# Nanobody variants against a flavodoxin-like domain

The target is a flavodoxin-like domain-containing protein from Eubacteriales.

Target sequence: MDYMVVYSSKTGNTKKIATEIFSALPGMSKDMQSMEEYRGKDAEIFFIGFWVNRGTCDISVIDMLSELHGKKVALFGTCGMGREAAYFRSIEQKVNVWIPDDCEYLGTFLCQGKMPMQVRENYEIPMEDPERELWRKKMLRNFDEGLFHPNEEDLRQARMFVEQVLKKC

Starting nanobody, numbered sequentially along its chain: QLQLVETGGGLVKPGGSLRLSCVVSGQTYDGDPQAWVRQAPGKELEWVSSIMDVLGFIYYEDSVKGRFTISTDNAKNTLYLQMSSLKPEDTAVYYCARTDVYNISRVYWGQGTQVTVSS

Predicted structure:
Amino acid sequence: MDYMVVYSSKTGNTKKIATEIFSALPGMSKDMQSMEEYRGKDAEIFFIGFWVNRGTCDISVIDMLSELHGKKVALFGTCGMGREAAYFRSIEQKVNVWIPDDCEYLGTFLCQGKMPMQVRENYEIPMEDPERELWRKKMLRNFDEGLFHPNEEDLRQARMFVEQVLKKC
Amino acid sequence: QLQLVETGGGLVKPGGSLRLSCVVSGQTYDGDPQAWVRQAPGKELEWVSSIMDVLGFIYYEDSVKGRFTISTDNAKNTLYLQMSSLKPEDTAVYYCARTDVYNISRVYWGQGTQVTVSS
């Protein structure tokens, strides 16, 4: 099989990107599974998706990566916090170290995703300290912007990522 | 356990420089807002500078703007304050603070480092 897309998703954000990547991959020699469904089905190129948890991926992603041998690997993910390139590069660096030495790393795509509304509730009470109040307002803005992510532009960039990965093959 | 430990304080002459460091252990950095807060003798806490680098945001109190620089090294889980052109009015205990991005009402504090600016 040419392509396998495997994703770990908590709120559906990463699944949305995984679905777009799967659809953008050429031909019929491809499959898409959640991390919970995945049982070791083999492919030449793996697209492995994660949601950002405390600046890195969840353990199931690390466990899956450790079992790959001699494969080509591309990573993708969603993050509730910000869209800053430097922060996304730090996430990429923390996750790609788990790719085995005999695998070829093809790159990472990250975009913003929607955070749970329960997290927003923690920011709805104004703070008396002006500096803390500024942090709160910045976080509320990030939250509200994230409600629309992953959006159509994120999906377009996911398709561009697929093209970039395939050019390396 | 999450711990914040400040270092780099000391005695310095007016016009001098110091670099404060805050090493965080027990939890990786995840975009948490971070700050330097100081307390001069007999004064209230004063927020000196703060950073939310995942959102591209840095704040400086007017009295330190242009003299102090806040920065982070996320690989070392460390917050810095580069202090230049120090004045006697900068004499204080300097604390680092980190809030939980998932619960902003919760603030973790270091124990502080003394900065003394005098002849």

All structures and binding outcomes here are computed predictions, not measurements.

## Y102V

Can a small, branched valine stand in for the tyrosine in the nanobody's CDR3?

Result: The swap is predicted to destabilize the complex, so the starting design remains the current lead. Y102 lies against target M115 and V119, and its backbone hydrogen-bonds to target N122. The mutant cannot be placed reliably, but valine may be too short to cover this hydrophobic patch.

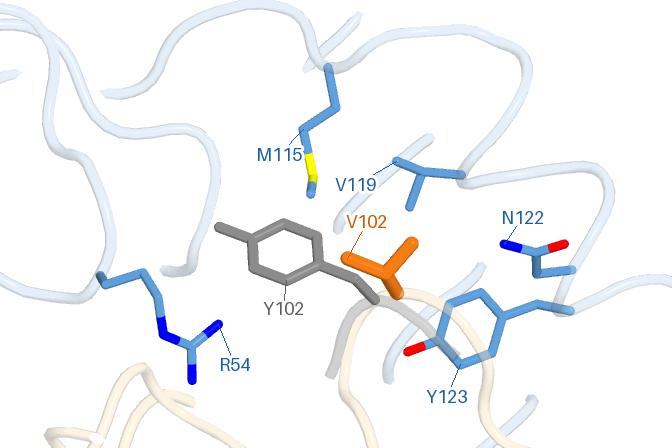
Y102V beside target M115, V119 and N122, with the old side chain gray, the new one orange and target residues blue. The close-ups each come from a single predicted structure, whose polar contacts are dashed; the text goes by what most predictions agree on, which may be fewer bonds.

## A35Y

What happens when an alanine in CDR1 grows into a tyrosine?

Result: A large destabilization is predicted, and alanine stays. A35 touches target W135 with a side chain that is only a methyl group. No dependable binding geometry emerges for the mutant, possibly because there is no room for a ring.

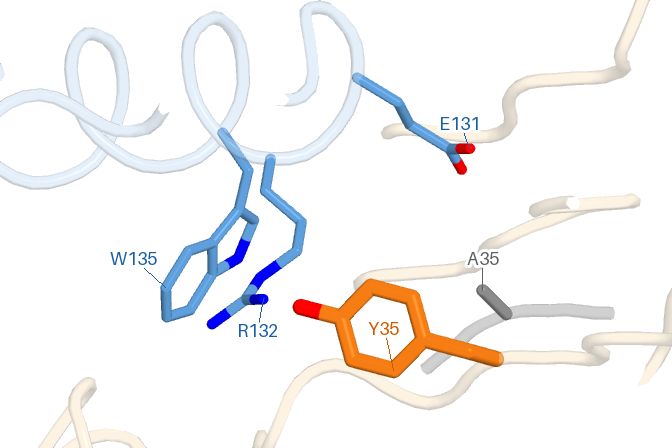
A35Y near target E131, R132 and W135.

## L55K

How does the complex respond to a positive charge at this CDR2 position?

Result: Lysine is predicted to destabilize it strongly and is dropped. L55 rests against target K138 and N142. The mutant's contacts are uncertain, though placing one lysine near another could add repulsion while sacrificing nonpolar contact.

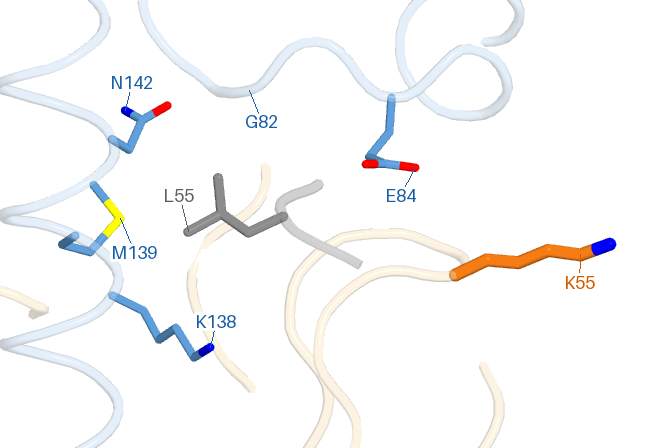
L55K overlaid on the earlier design's pose, with target K138, M139 and N142.

## Q27Y

Does it matter whether position 27 in CDR1 carries an amide or an aromatic ring?

Result: Predicted stability is essentially unchanged, and the current lead keeps glutamine. Q27 both touches and hydrogen-bonds to target R54, whereas Y27 keeps only the contact. Nearby, binder Y29 gains contacts with target R54 and G55 and a hydrogen bond to target Y87, while binder D30 stops leaning on R54. These gains and losses may cancel.

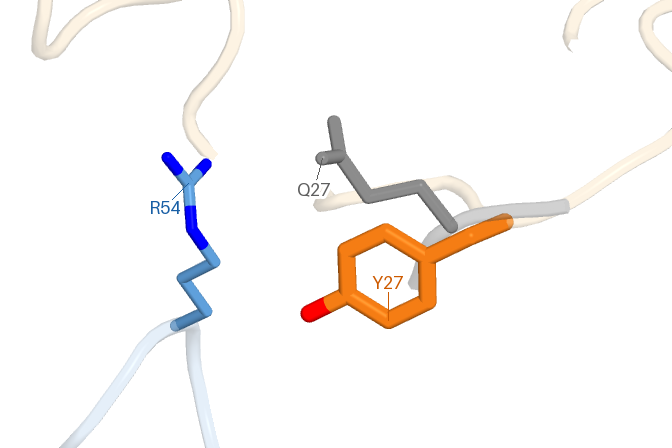
Q27Y next to target R54.

## I104Y

What follows from exchanging a CDR3 isoleucine for a larger tyrosine?

Result: The mutant is predicted to form a less stable complex and is set aside. I104 sits among target Y123, W135 and R136, with a backbone hydrogen bond to target R132. Tyrosine has no trustworthy placement, and its long, flat side chain may suit this space less well than a compact aliphatic one.

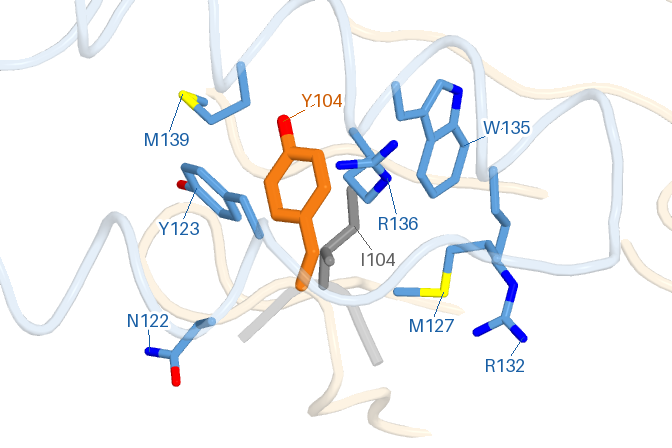
I104Y among target Y123, R132, W135 and R136.

## D32Y + L55Q + Y102D

How does the nanobody fare with a swap in each CDR?

Result: Together they are predicted to destabilize the complex greatly, and none is kept. In the current lead, D32 forms a salt bridge with target R54, L55 meets target K138 and N142, and Y102 covers target M115 and V119. The mutant's arrangement is unresolved. Removing the charge at 32 or making the other sites more polar could each be costly.

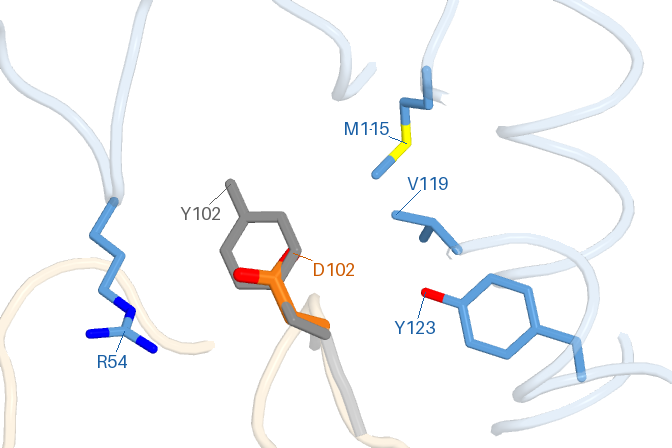
Y102D with target R54, M115, V119 and Y123.

## Q27F + Y59F

What is the effect of placing phenylalanine in both CDR1 and CDR2?

Result: This pair is predicted to stabilize the complex, and the mutant becomes the current lead. F27 touches target R54 without glutamine's hydrogen bond. F59 keeps tyrosine's contact with target E131 and adds target L134, a suitable neighbor for a nonpolar ring.

Elsewhere, binder Y29 settles against target R54 and G55, and binder D30 trades its contact with R54 for a hydrogen bond to target S90. Binder W47 loses its hydrogen bond to target D129, and binder I104 its contact with target R136. Better nonpolar packing may explain the gain, but neither swap can be credited alone.

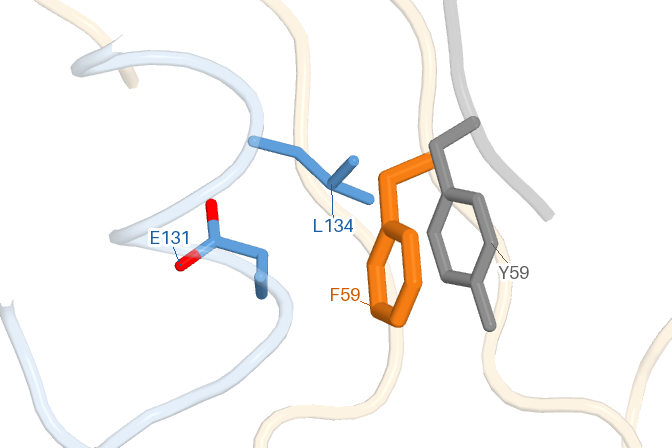
Y59F beside target E131 and L134.

## F27L + D30S + D100G

What if leucine takes position 27 while aspartates in CDR1 and CDR3 become small and neutral?

Result: The predicted complex is far less stable, so the current lead stands. There, F27 touches target R54, D100 forms a salt bridge with that arginine, and D30 pairs with target K94 while hydrogen-bonding to target S90. The new contacts cannot be read with confidence, but serine and glycine cannot make salt bridges, which may be part of the cost.

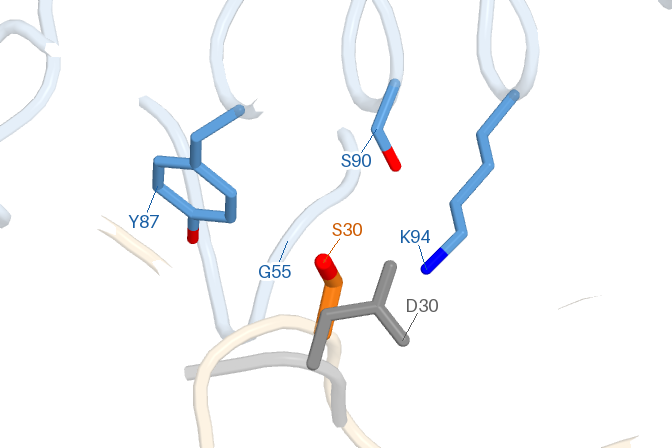
D30S overlaid on the earlier design's pose, with target Y87, S90 and K94.

## Y29N + L55D

Can short polar side chains serve at these CDR1 and CDR2 sites?

Result: They are predicted to destabilize the complex severely, and both are discarded. Y29 lies over target R54 and G55 and hydrogen-bonds to target Y87. L55 contacts target K138, M139 and N142, with a backbone hydrogen bond to K138. No reliable structure shows what replaces these contacts, although lost nonpolar surface is a plausible cause.

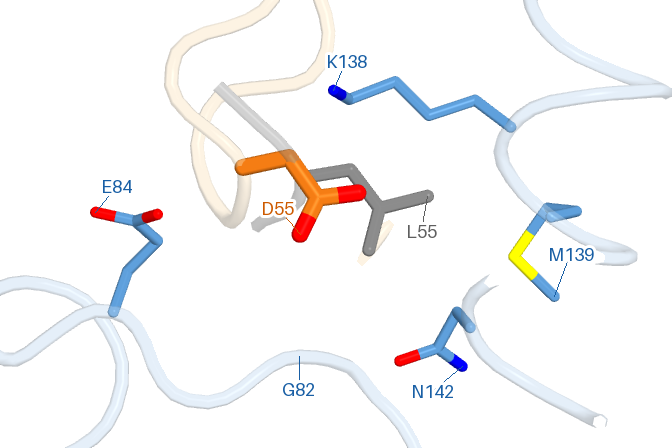
L55D overlaid on the earlier design's pose, near target E84, K138 and M139.

## Y29K + T99E

What comes of adding a positive charge to CDR1 and a negative one to CDR3?

Result: Strong destabilization is predicted, and neither swap carries forward. Y29 engages target R54, G55 and Y87, while T99 hydrogen-bonds to target R132 and touches target W135. How the mutant would sit is unclear. Lysine might repel R54, and glutamate might be awkward to bury beside W135 despite the nearby arginine.

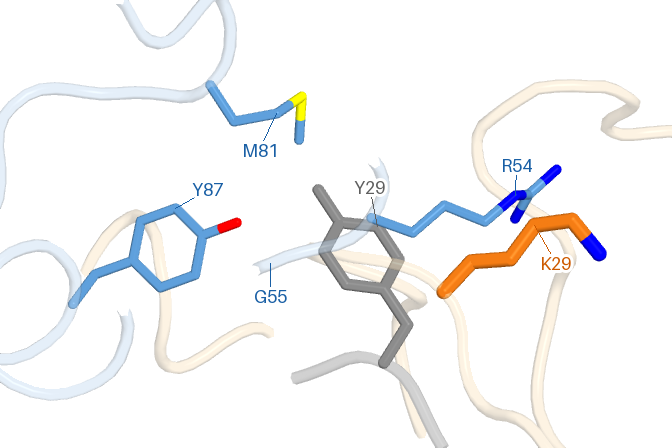
Y29K overlaid on the earlier design's pose, with target R54, G55 and Y87.

## Y102M

Is a flexible methionine a match for the aromatic ring in CDR3?

Result: Methionine is predicted to destabilize the complex, so tyrosine stays. M102 preserves the contact with target V119 and the backbone hydrogen bond to target N122, but loses tyrosine's contact with target R54. Binder D100 also loses its salt bridge to R54, and binder Y29 leaves target G55. Binder D30 exchanges its bond to target S90 for contact with target Y87. The ring may help organize the interface around R54.

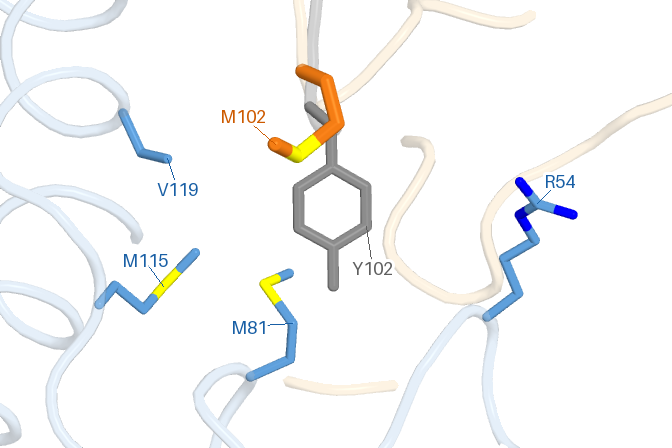
Y102M near target R54, M115 and V119.

## F57V + D100Q

How do a smaller hydrophobic residue in CDR2 and a neutral amide in CDR3 compare with the current lead?

Result: The combination is predicted to destabilize the complex and is not retained. V57 still reaches target L134 and K138 but lacks phenylalanine's contact with target W135. Q100 gives up the salt bridge to target R54 and finds no lasting partner. Among other shifts, binder A35 and W47 now touch W135, while binder F59 loses L134. Either swap could account for the decline.

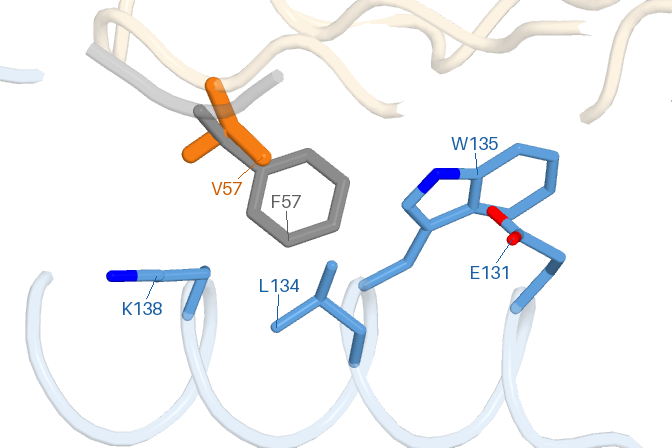
F57V beside target L134, W135 and K138.

## Y29F

What does removing the hydroxyl from this CDR1 tyrosine do?

Result: It is predicted to stabilize the complex, and F29 joins the current lead. The ring stays against target R54 and G55, and the hydrogen bond to target Y87 becomes a packing contact. Binder D30 loses its bond to target S90. The ring appears to matter most here, perhaps because the hydroxyl's bond does not repay the cost of shedding water.

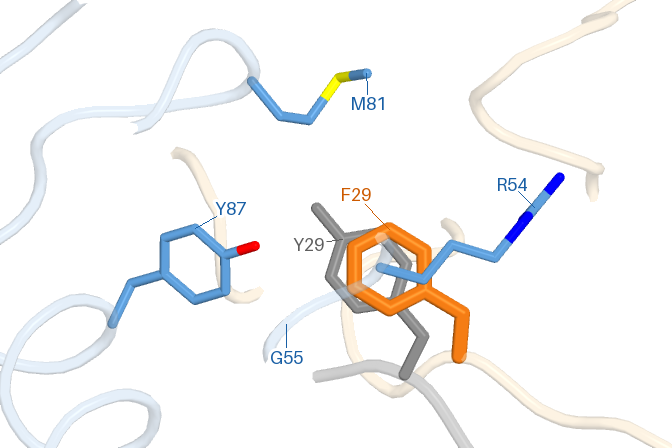
Y29F with target R54, G55 and Y87.

## S50K

How does a long, positive lysine perform in place of a CDR2 serine?

Result: The swap is predicted to destabilize the complex sharply, and serine remains. S50 touches and hydrogen-bonds to target E131. Lysine might seem a natural partner for that glutamate, yet the mutant has no well-defined bound position. The site may be too tight for a long side chain, or target R132 may repel it.

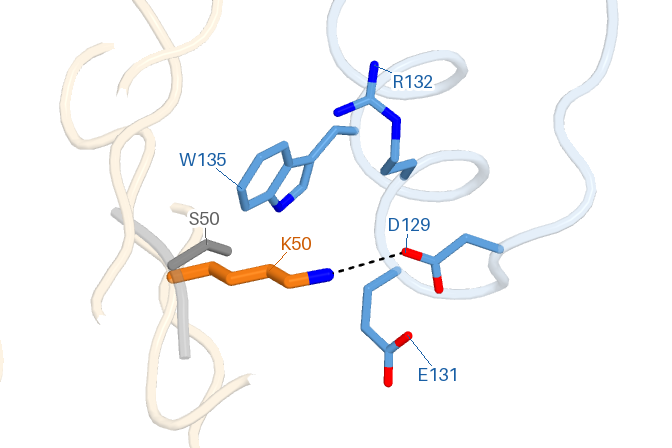
S50K near target D129, E131, R132 and W135.

## M52A

What happens when a CDR2 methionine is trimmed to alanine?

Result: A more stable complex is predicted, making this mutant the current lead. M52 leans on target W135, whereas A52 has no persistent target contact here. Binder W47 gains a backbone hydrogen bond to target D129, and binder L55 and F57 reach target M81 and E131, respectively. CDR3 loses contacts with target W135, M81 and N122. Less bulk may let CDR2 settle closer, but the contacts do not clearly explain the gain.

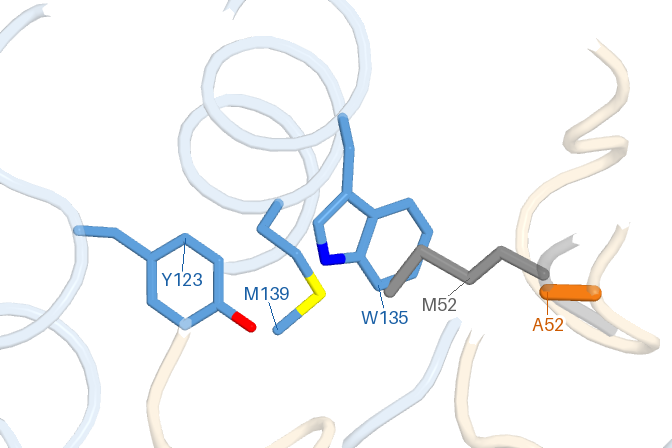
M52A beside target Y123, W135 and M139.

## V54F + L55T

What if one CDR2 residue grows while its neighbor becomes smaller and more polar?

Result: These swaps are predicted to destabilize the complex heavily and are left behind. V54 fits against target M81, Y87 and W135, while L55 spans target M81, W135, K138, M139 and N142. The mutant's fit is uncertain. Phenylalanine could crowd position 54, threonine could leave position 55 underfilled, or both.

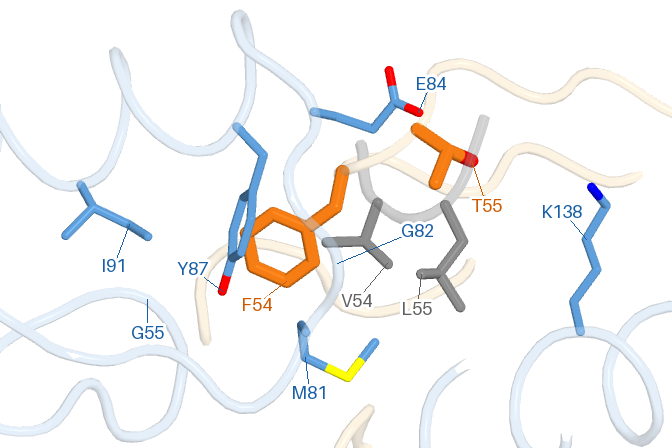
V54F + L55T overlaid on the earlier design's pose, with target M81, Y87 and K138.

## L55F + V101Y + N103D

How does the complex respond to new rings in CDR2 and CDR3, together with a CDR3 aspartate?

Result: The trio is predicted to stabilize the complex, and all three swaps are kept. F55 retains leucine's contacts with target M81 and W135 and its backbone bond to target K138. It adds target Y87 but no longer rests against K138, M139 or N142.

Y101 keeps valine's contacts with target M81 and M139 and its backbone bond to target Y123, trading target W135 for M115. D103 touches target N122 just as asparagine does. Binder V54 loses target M81, and binder F57 loses target E131. The rings may cover this methionine-rich surface more fully, though no swap is tested alone.

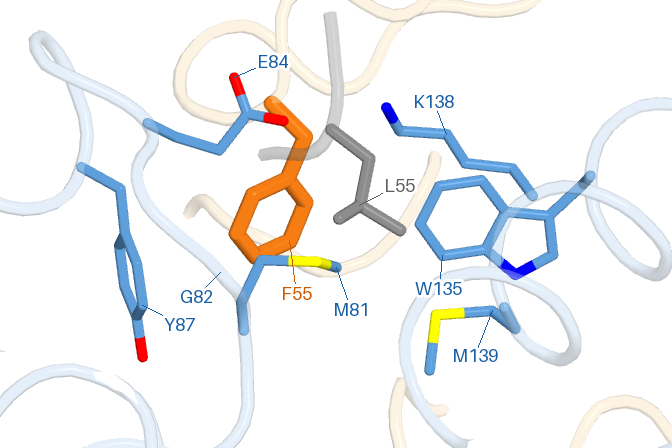
L55F among target M81, Y87, W135 and K138.

## Q27F + Y29F + M52A + L55F + Y59F + V101Y + N103D

This combination ranks highest in the series and is predicted to form a far more stable complex than the starting nanobody.

Final sequence: QLQLVETGGGLVKPGGSLRLSCVVSGFTFDGDPQAWVRQAPGKELEWVSSIADVFGFIFYEDSVKGRFTISTDNAKNTLYLQMSSLKPEDTAVYYCARTDYYDISRVYWGQGTQVTVSS

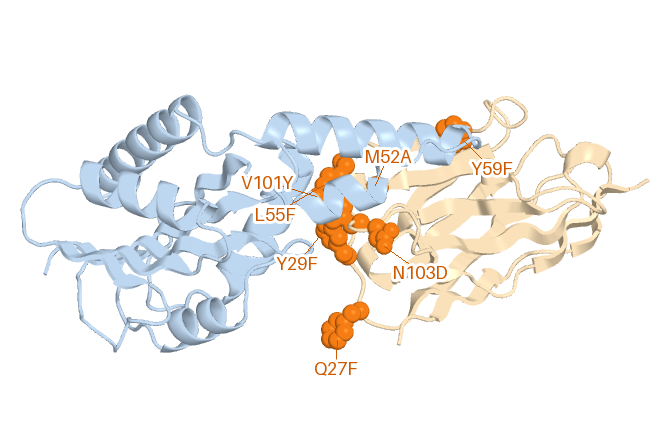
The whole final complex, with the target pale blue, the binder pale orange and side chains that differ from the start as orange spheres.

## What this target wants from a binder

The predictions favor broad nonpolar coverage of target W135 and its surroundings, supplied by binder P33, F55, F57 and a compact I104. Aromatic binder residues extend that surface: F29 meets target R54, G55 and Y87, Y101 meets target M81, M115 and M139, and Y102 meets target R54, M115 and V119. Single swaps support F29, Y102 and I104, whereas F55, F57, F59 and Y101 are judged only in combinations.

The favored design also pairs binder D30 and D100 with target K94 and R54, and keeps small residues at binder positions 35, 50 and 52. On the binder, the predictions argue against tyrosine at 35 or 104, lysine at 50 or 55, and giving up the ring at 102. Less directly, they disfavor other polar residues at 55, asparagine or lysine at 29, and removing the salt-bridging aspartates.